Designing a minibinder against an archaeal 6-phospho-3-hexuloisomerase

The target is 6-phospho-3-hexuloisomerase from Archaea: MATISEHINDILDRVSEATKSADFKKLERVVYVILRSQRIFFVGVGRSGLIARFAAHRLAHMGFRVYVVGETITPAATAHDTLIAISGSGESEYTVNIAEKAHSLGAYIIAITANSESRLVRLANTVIIIPAKRESLKVDEKDFLVRQIIGSYEPFSAESGIFEIAATVILEAITRKLSEILAENSLTKRLPI

The starting minibinder is: RRRPVSDGERRRIFRYARRLIKEAVRSGSADLVRRAYNAAGDLEERFDIDFDEDEVDFLLNVR

Predicted complex (target, then binder):
Amino acid sequence: MATISEHINDILDRVSEATKSADFKKLERVVYVILRSQRIFFVGVGRSGLIARFAAHRLAHMGFRVYVVGETITPAATAHDTLIAISGSGESEYTVNIAEKAHSLGAYIIAITANSESRLVRLANTVIIIPAKRESLKVDEKDFLVRQIIGSYEPFSAESGIFEIAATVILEAITRKLSEILAENSLTKRLPI
Amino acid sequence: RRRPVSDGERRRIFRYARRLIKEAVRSGSADLVRRAYNAAGDLEERFDIDFDEDEVDFLLNVR
């Protein structure tokens, strides 16, 4: 039986491995695309939806105009906007359908996924692959909520949640880079009162 | 639907975007920096271009 400390270390090692293969030039493109966009939309379901909300909150505090698709007030996307879609499988029907619609409205699509061979990847302008092993689902349902109602949950394993944790790390690194670009020009740096 | 911009036109658009960002960075205003990057995005949309990886790197590291 592993100790809590051993579990912590195993998670950190797996996240480190998953993030090491991230394409650094693609991450720089994500930073630029966020900066150049008028508004940023996030979409994801389940744990990916929680990550989307976490990242959206971080960007909102930096002064970006940010929305999470499916919340009460979400405006229509335009060609001046970017959608960041988070899906481990890249096949979540809700997430893919939103990305398809945003694409048809001219928005720039960033996909964060573990599956390079997915519908989401085929839609995206920029793709961040996080090669974390995914648990297969026993029921091939199109809707996360339907899977919850019928009791079709991901099996627990050592690989459980690694994609989501790694995606959070990558989004936080992007947030820190954005803060450096903006904070080096912040008025608070020049006004010691 | 738009005709592609020439290489010379693309370079002029890039230099203009870079100048806007550089001026905003020198101002010390985060709001002006965000607006300068937004303007670069508007130029990309207007002229149907995507800056490449080297151009993006340059725009993120202006001084």
């Amino acid at each position: 039986m592993a100790t809590i400390s051993e579990h912590i270390n195993d998670i950190l090692d797996r996240v480190s491995e998953a993030t090491k293969s991230a394409d650094f030039k693609k991450l720089e493109r994500v930073v630029y695309v966020i900066l150049r966009s008028q508004r940023i939309f996030f979409v994801g379901v389940g744990r990916s939806g929680l990550i989307a909300r976490f990242a959206a909150h971080r960007l909102a505090h930096m002064g970006f105009r940010v929305y999470v698709v499916g919340e009460t007030i979400t405006p229509a996307a335009t060609a001046h906007d970017t959608l960041i879609a988070i899906s481990g499988s890249g096949e979540s029907e809700y997430t893919v359908n939103i990305a398809e619609k945003a694409h048809s409205l001219g928005a720039y699509i960033i996909a964060i996924t573990a599956n390079s061979e997915s519908r989401l990847v085929r839609l995206a302008n920029t793709v961040i692959i996080i090669p974390a092993k995914r648990e297969s689902l026993k029921v091939d349902e199109k809707d996360f909520l339907v899977r919850q109602i019928i009791g079709s949950y991901e099996p627990f394993s050592a690989e459980s949640g690694i994609f989501e944790i790694a995606a959070t790390v990558i989004l936080e690194a992007i947030t820190r880079k954005l803060s450096e670009i903006l904070a080096e020009n912040s008025l608070t740096k020049r006004l010691p009162i | 639907r738009r005709r592609p911009v020439s290489d010379g036109e693309r370079r002029r658009i890039f230099r203009y975007a870079r100048r806007l960002i550089k001026e905003a960075v020198r101002s010390g205003s985060a709001d002006l920096v965000r607006r300068a990057y937004n303007a670069a995005g508007d130029l990309e949309e207007r002229f149907d271009i995507d800056f490449d990886e080297d151009e993006v790197d340059f725009l993120l590291n202006v001084r």

All structures and outcomes here come from computation, not from experiment.

Introduced into the starting design, R34D/G41Y/D52F is predicted to loosen binding greatly. Binder R34 originally hydrogen-bonds to the backbone of target M62 and rests on target L182, which a short aspartate may be unable to do. Tyrosine at binder position 41 might also crowd target Y32 and R36. The mutant finds no reliable placement, so these remain guesses, and the start stays as the working design.

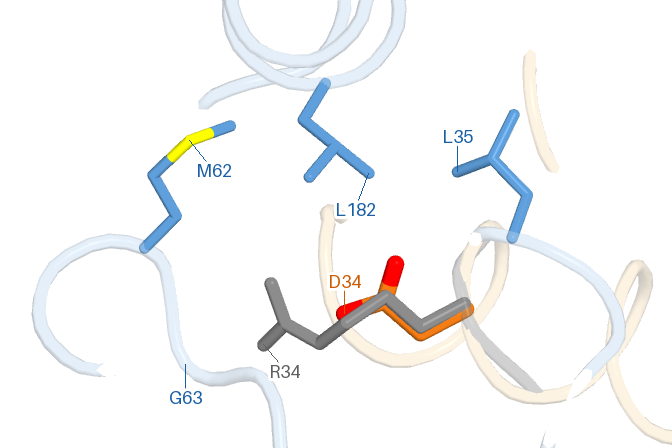
R34D is overlaid on the earlier pose near target L35, M62, G63 and L182, with the old side chain gray, the new one orange and target residues blue. The close-ups each come from a single predicted structure, whose polar contacts are dashed; some don't hold up in repeat predictions, and the text doesn't count them.

For the V33I/N38L/D50R mutant, predicted binding strength grows. On the binder's second helix, I33 keeps target L182 and adds N185, while L38 trades asparagine's hydrogen bonds for close packing against target R36, S37 and Q38. Loop residue R50 reaches target Y108, despite the like charge of target R36 nearby. The added packing may explain the gain, though no substitution can be credited alone. This becomes the working design.

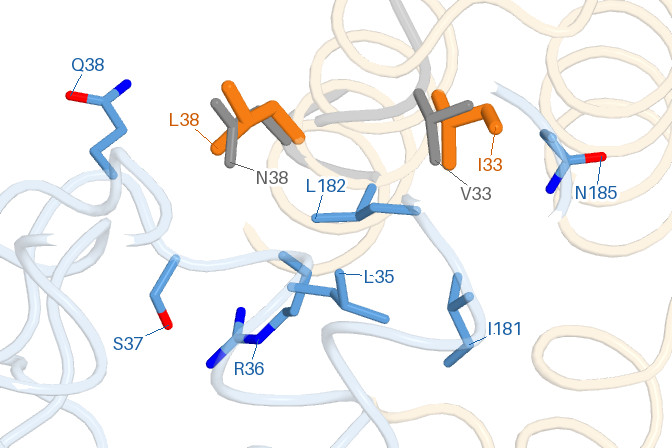
N38L and V33I are shown with target L35 to Q38, I181, L182 and N185.

The modeled verdict on V25F/E45R/F51D is strongly detrimental. Binder R45 hydrogen-bonds to target H80, but replaces a salt bridge to target R36 with a like charge. Binder D51 pairs with target R29 yet gives up the ring's contact with target Y32. These losses probably outweigh the new contacts, including binder F25 against target I181, and the mutant is dropped.

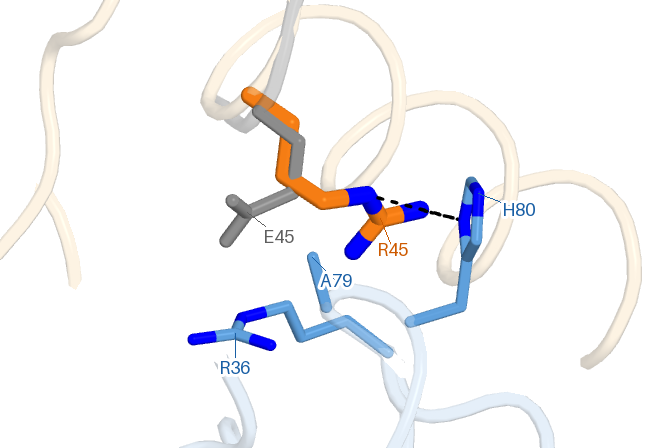
E45R is shown with target R36, A79 and H80.

Modeled next, V25I/D42S/E44M appears to impair binding severely. Binder E44 lies against target Y32, hydrogen-bonds to it and forms a salt bridge with target R36, whereas methionine only grazes the tyrosine. Binder S42 also loses the hydrogen bond to target H80. Removing these polar links is the likely cost, and the working design stands.

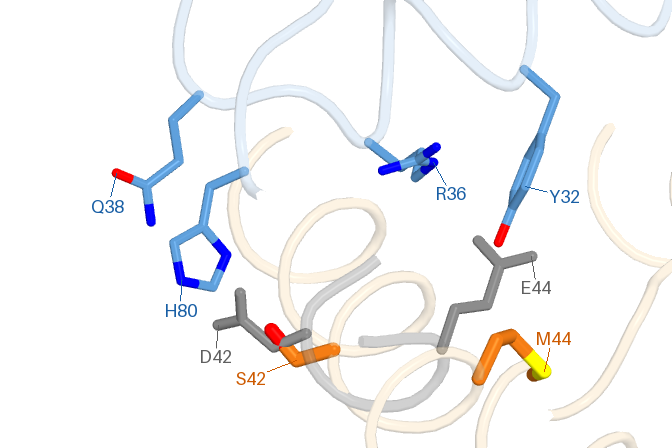
E44M and D42S are shown with target Y32, R36, Q38 and H80.

Built into the working design, S29E/R34Y/L60N is expected to weaken binding sharply. L60, on the binder's third helix, nestles against target E28, V31 and Y32, a largely nonpolar site that asparagine probably suits poorly. The binder shifts, leaving its N60 and Y34 with only glancing contacts, while its E29 makes no lasting ones. None of this is kept.

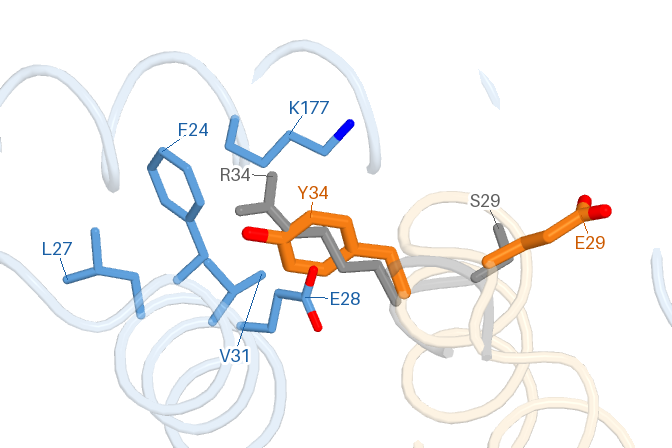
R34Y and S29E are shown near target F24, L27, E28, V31 and K177, with the old binder overlaid on the new pose.

For L38I/D52E/V56L, computed binding strength holds about steady. Binder I38 retains target R36 but loses S37 and Q38, binder L56 covers target R29 and Y32 as valine does, and position 52 still just brushes that arginine. Gains and losses elsewhere seem to cancel, so the working design is unchanged.

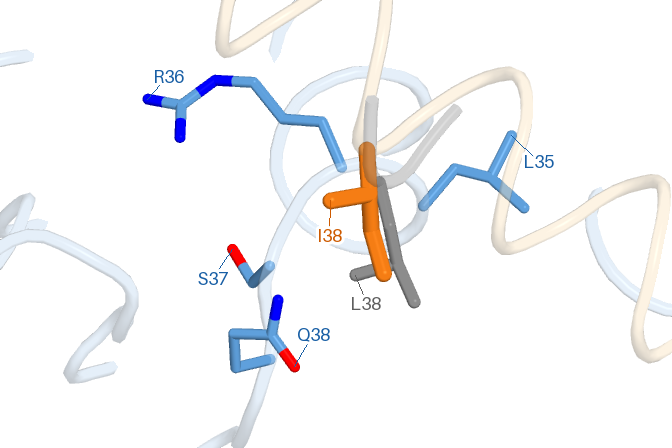
L38I is shown with target L35, R36, S37 and Q38.

Y37F/E45N/E53D is computed to be beneficial. Binder F37 keeps target Y32 and L35 without needing a hydroxyl, and binder N45 exchanges the salt bridge to target R36 for a hydrogen bond to the backbone of target A79. On the third helix, D53 now pairs with target K26 as well as R29, and neighboring D54 picks up target K25. Better charge matching along this basic stretch is a plausible reason for the gain. All three substitutions enter the working design.

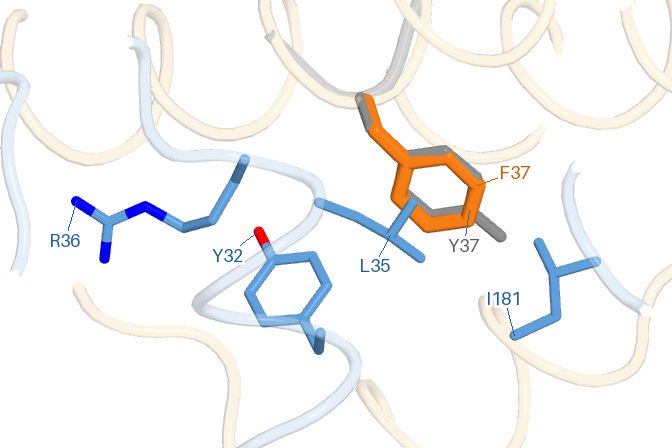
Y37F is shown with target Y32, L35, R36 and I181.

In the model, I33L/R34I/D57H leaves binding essentially unaffected. Binder R34, which now hydrogen-bonds to the backbone of target L35 and S37 and leans on F64, gives way to an isoleucine touching target L182. Binder L33 slips off that leucine, while binder H57 gains a hydrogen bond to target E28. Arginine thus looks dispensable at 34, but the mutant is not adopted.

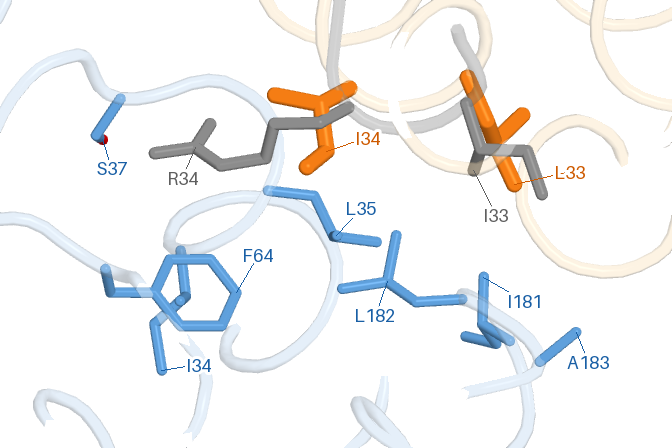
R34I and I33L are shown with target I34, L35, S37, F64 and I181 to A183.

Added to the working design, D7A/R11Q/R12A is predicted to preserve binding. All three positions lie on the binder's first helix and make no persistent target contact before or after, which probably explains the indifference. The working design stays.

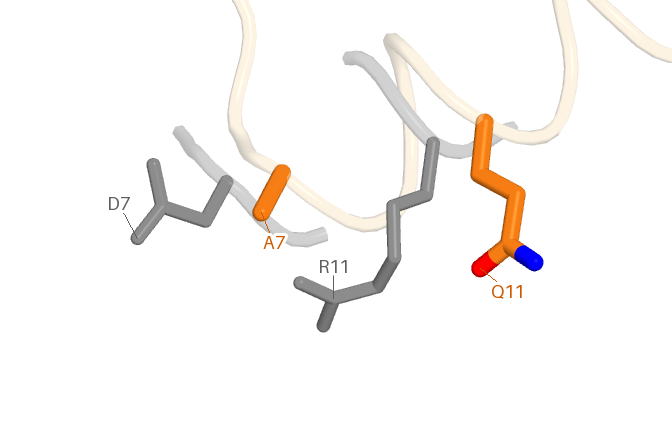
D7A and R11Q are shown, with no target residue close enough to draw.

For V25F/I33V/F37Y, the expected strength of binding hardly changes. Binder F25 reaches target I181, V33 still touches target L182, and Y37 still covers target Y32 and L35. Restoring the original residues at 33 and 37 costs little here, hinting that the earlier gains owe more to their companion substitutions. Nothing is carried forward.

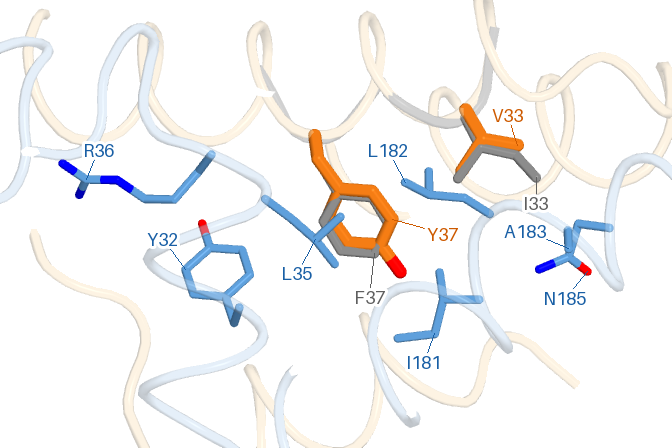
F37Y and I33V are shown with target Y32, L35, R36, I181 to A183 and N185.

The prediction for R34W/N45F/L60V is heavily unfavorable. No dependable complex emerges, so only the old contacts offer clues. Large rings replace two binder side chains that hydrogen-bond to target backbone, and valine may be too short to fill leucine's place against target E28, V31 and Y32. The mutant is set aside.

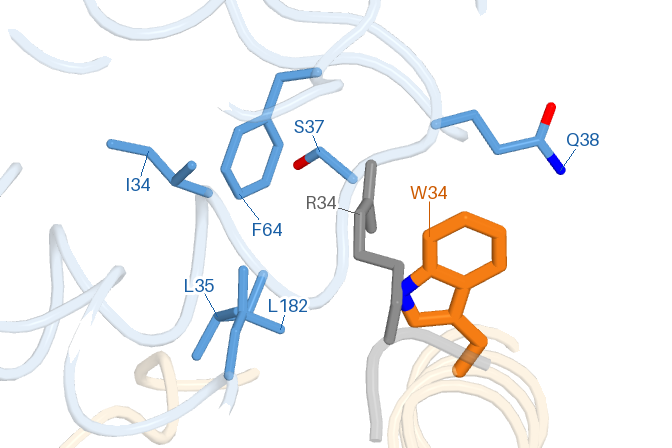
R34W is overlaid on the earlier pose near target I34, L35, S37, Q38, F64 and L182.

When A30S/F51Y/D53N is modeled, binding appears much the same. Binder S30 hydrogen-bonds to the backbone of target L182, and binder Y51 keeps its backbone bond to target R29 while touching Y32. Binder N53 swaps its salt bridges for a hydrogen bond to target R29, so a charge there seems optional, at least in this company. The working design is retained.

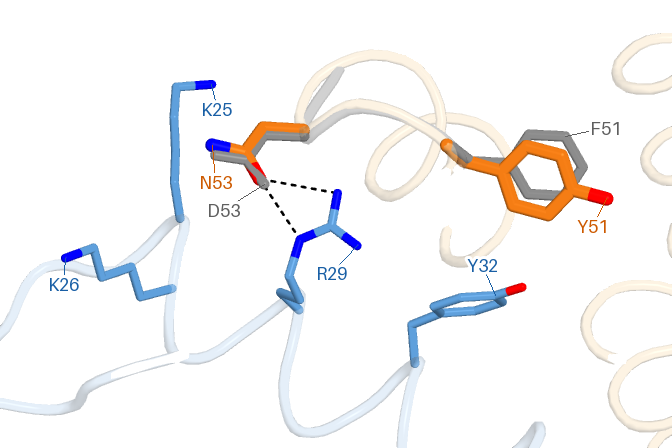
D53N and F51Y are shown with target K25, K26, R29 and Y32.

Placed in the working design, R34H/L38M/R50F is expected to maintain binding. Binder H34 sits against target L35 and F64, and M38 against target S37 and Q38. Binder F50 keeps target Y108 without bringing a positive charge near target R36, suggesting that bulk matters more than charge at 50. With no clear gain, the mutant is not kept.

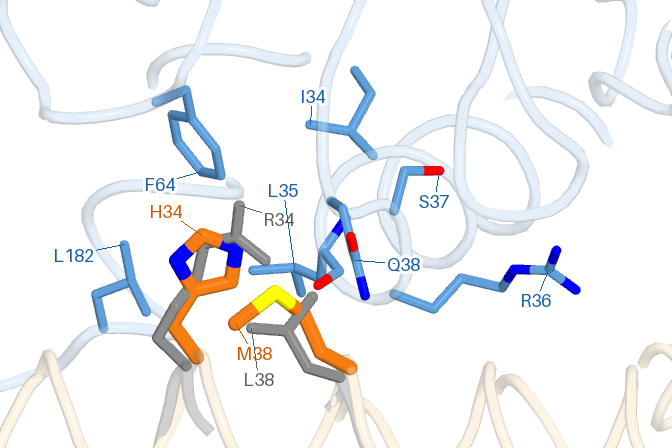
R34H and L38M are shown with target I34 to Q38, F64 and L182.

For R50S/D53W/D54R, predicted binding strength falls steeply. The binder has no trustworthy placement, so any explanation is tentative. The substitutions remove both aspartates that pair with target K25, K26 and R29, put an arginine beside that positive patch, and leave a serine probably too small to reach target Y108. The working design stands.

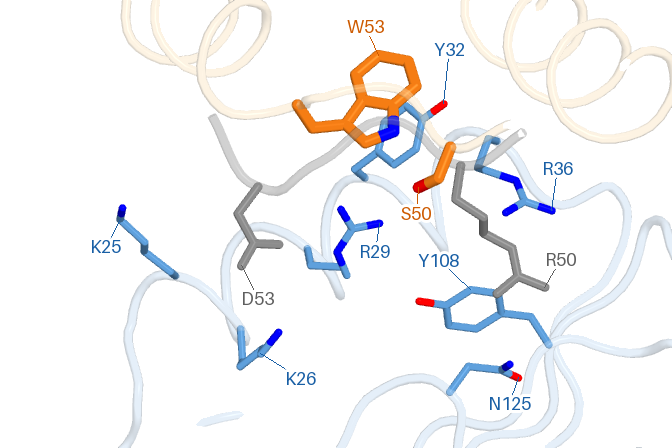
D53W and R50S are overlaid on the earlier pose near target K25, K26, R29, Y32, R36, Y108 and N125.

E44I/N45P/D57E is computed to be very damaging. Binder I44 touches target R36 but cannot reproduce glutamate's salt bridge or its hydrogen bond to target Y32. Binder P45 loses the bond to target A79 and may distort the second helix, while binder E57 brings a like charge close to target E28. Each could contribute, and all are discarded.

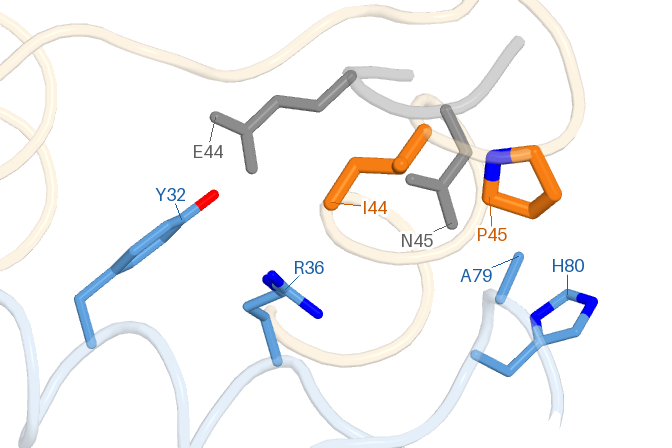
E44I and N45P are shown with target Y32, R36, A79 and H80.

Modeling I33Y/D57R/L60Q suggests that it badly impairs binding. No credible arrangement is found. Glutamine puts a polar group where binder L60 meets target V31 and Y32, and tyrosine at 33 may crowd target L182, but neither effect can be separated from that of binder R57. This mutant is also dropped.

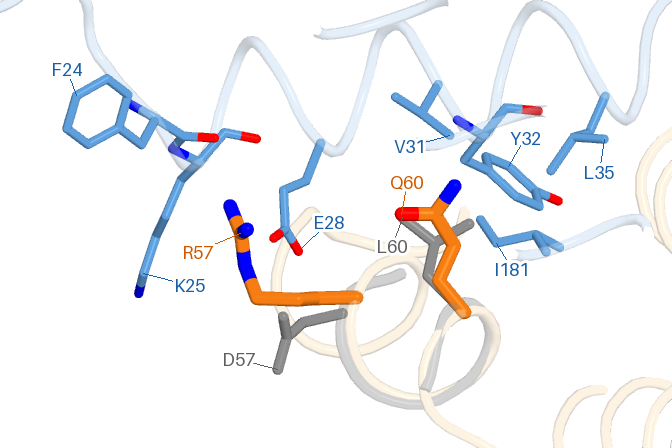
L60Q and D57R are overlaid on the earlier pose near target F24, K25, E28, V31, Y32, L35 and I181.

The best design overall carries V33I/Y37F/N38L/E45N/D50R/E53D and is predicted to bind far better than the start, with a confidently modeled interface.

Its sequence is: RRRPVSDGERRRIFRYARRLIKEAVRSGSADLIRRAFLAAGDLENRFDIRFDDDEVDFLLNVR

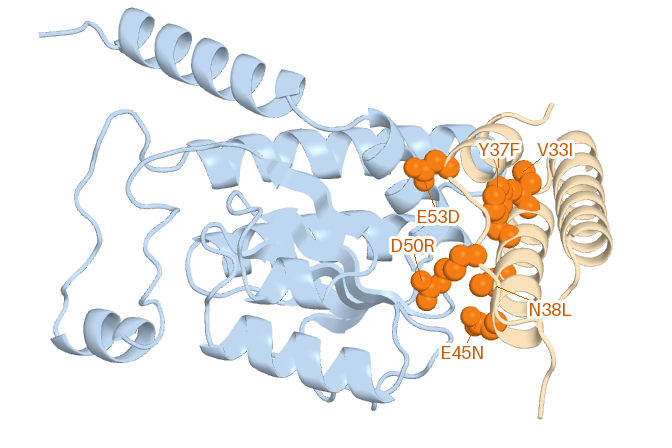
The final complex is shown with the target pale blue, the binder pale orange and side chains that differ from the start as orange spheres.

The predictions favor a binder that surrounds target Y32 and neighboring V31 and L35 with hydrophobic side chains: phenylalanine or tyrosine at binder position 37, valine or leucine at 56, and leucine at 59 and 60. They also favor glutamate at 44, linking target Y32 and R36. Every mutant replacing L60 or E44 fares far worse, although always alongside other substitutions.

Around this core, the models favor modest aliphatic residues at binder positions 33 and 38, asparagine at 45, a large side chain at 50 against target Y108, and an aromatic at 51. Acidic residues at 53 and 54 suit target K25, K26 and R29, though asparagine is tolerated at 53. Position 34 accepts arginine, isoleucine or histidine, while 7, 11 and 12 seem free to vary.

With the same caution about combined substitutions, the predictions argue against aspartate, tyrosine or tryptophan at binder position 34, and against arginine, phenylalanine or proline at 45. They also disfavor a shorter or polar residue at 60 and the loss of both acids facing the target's basic patch.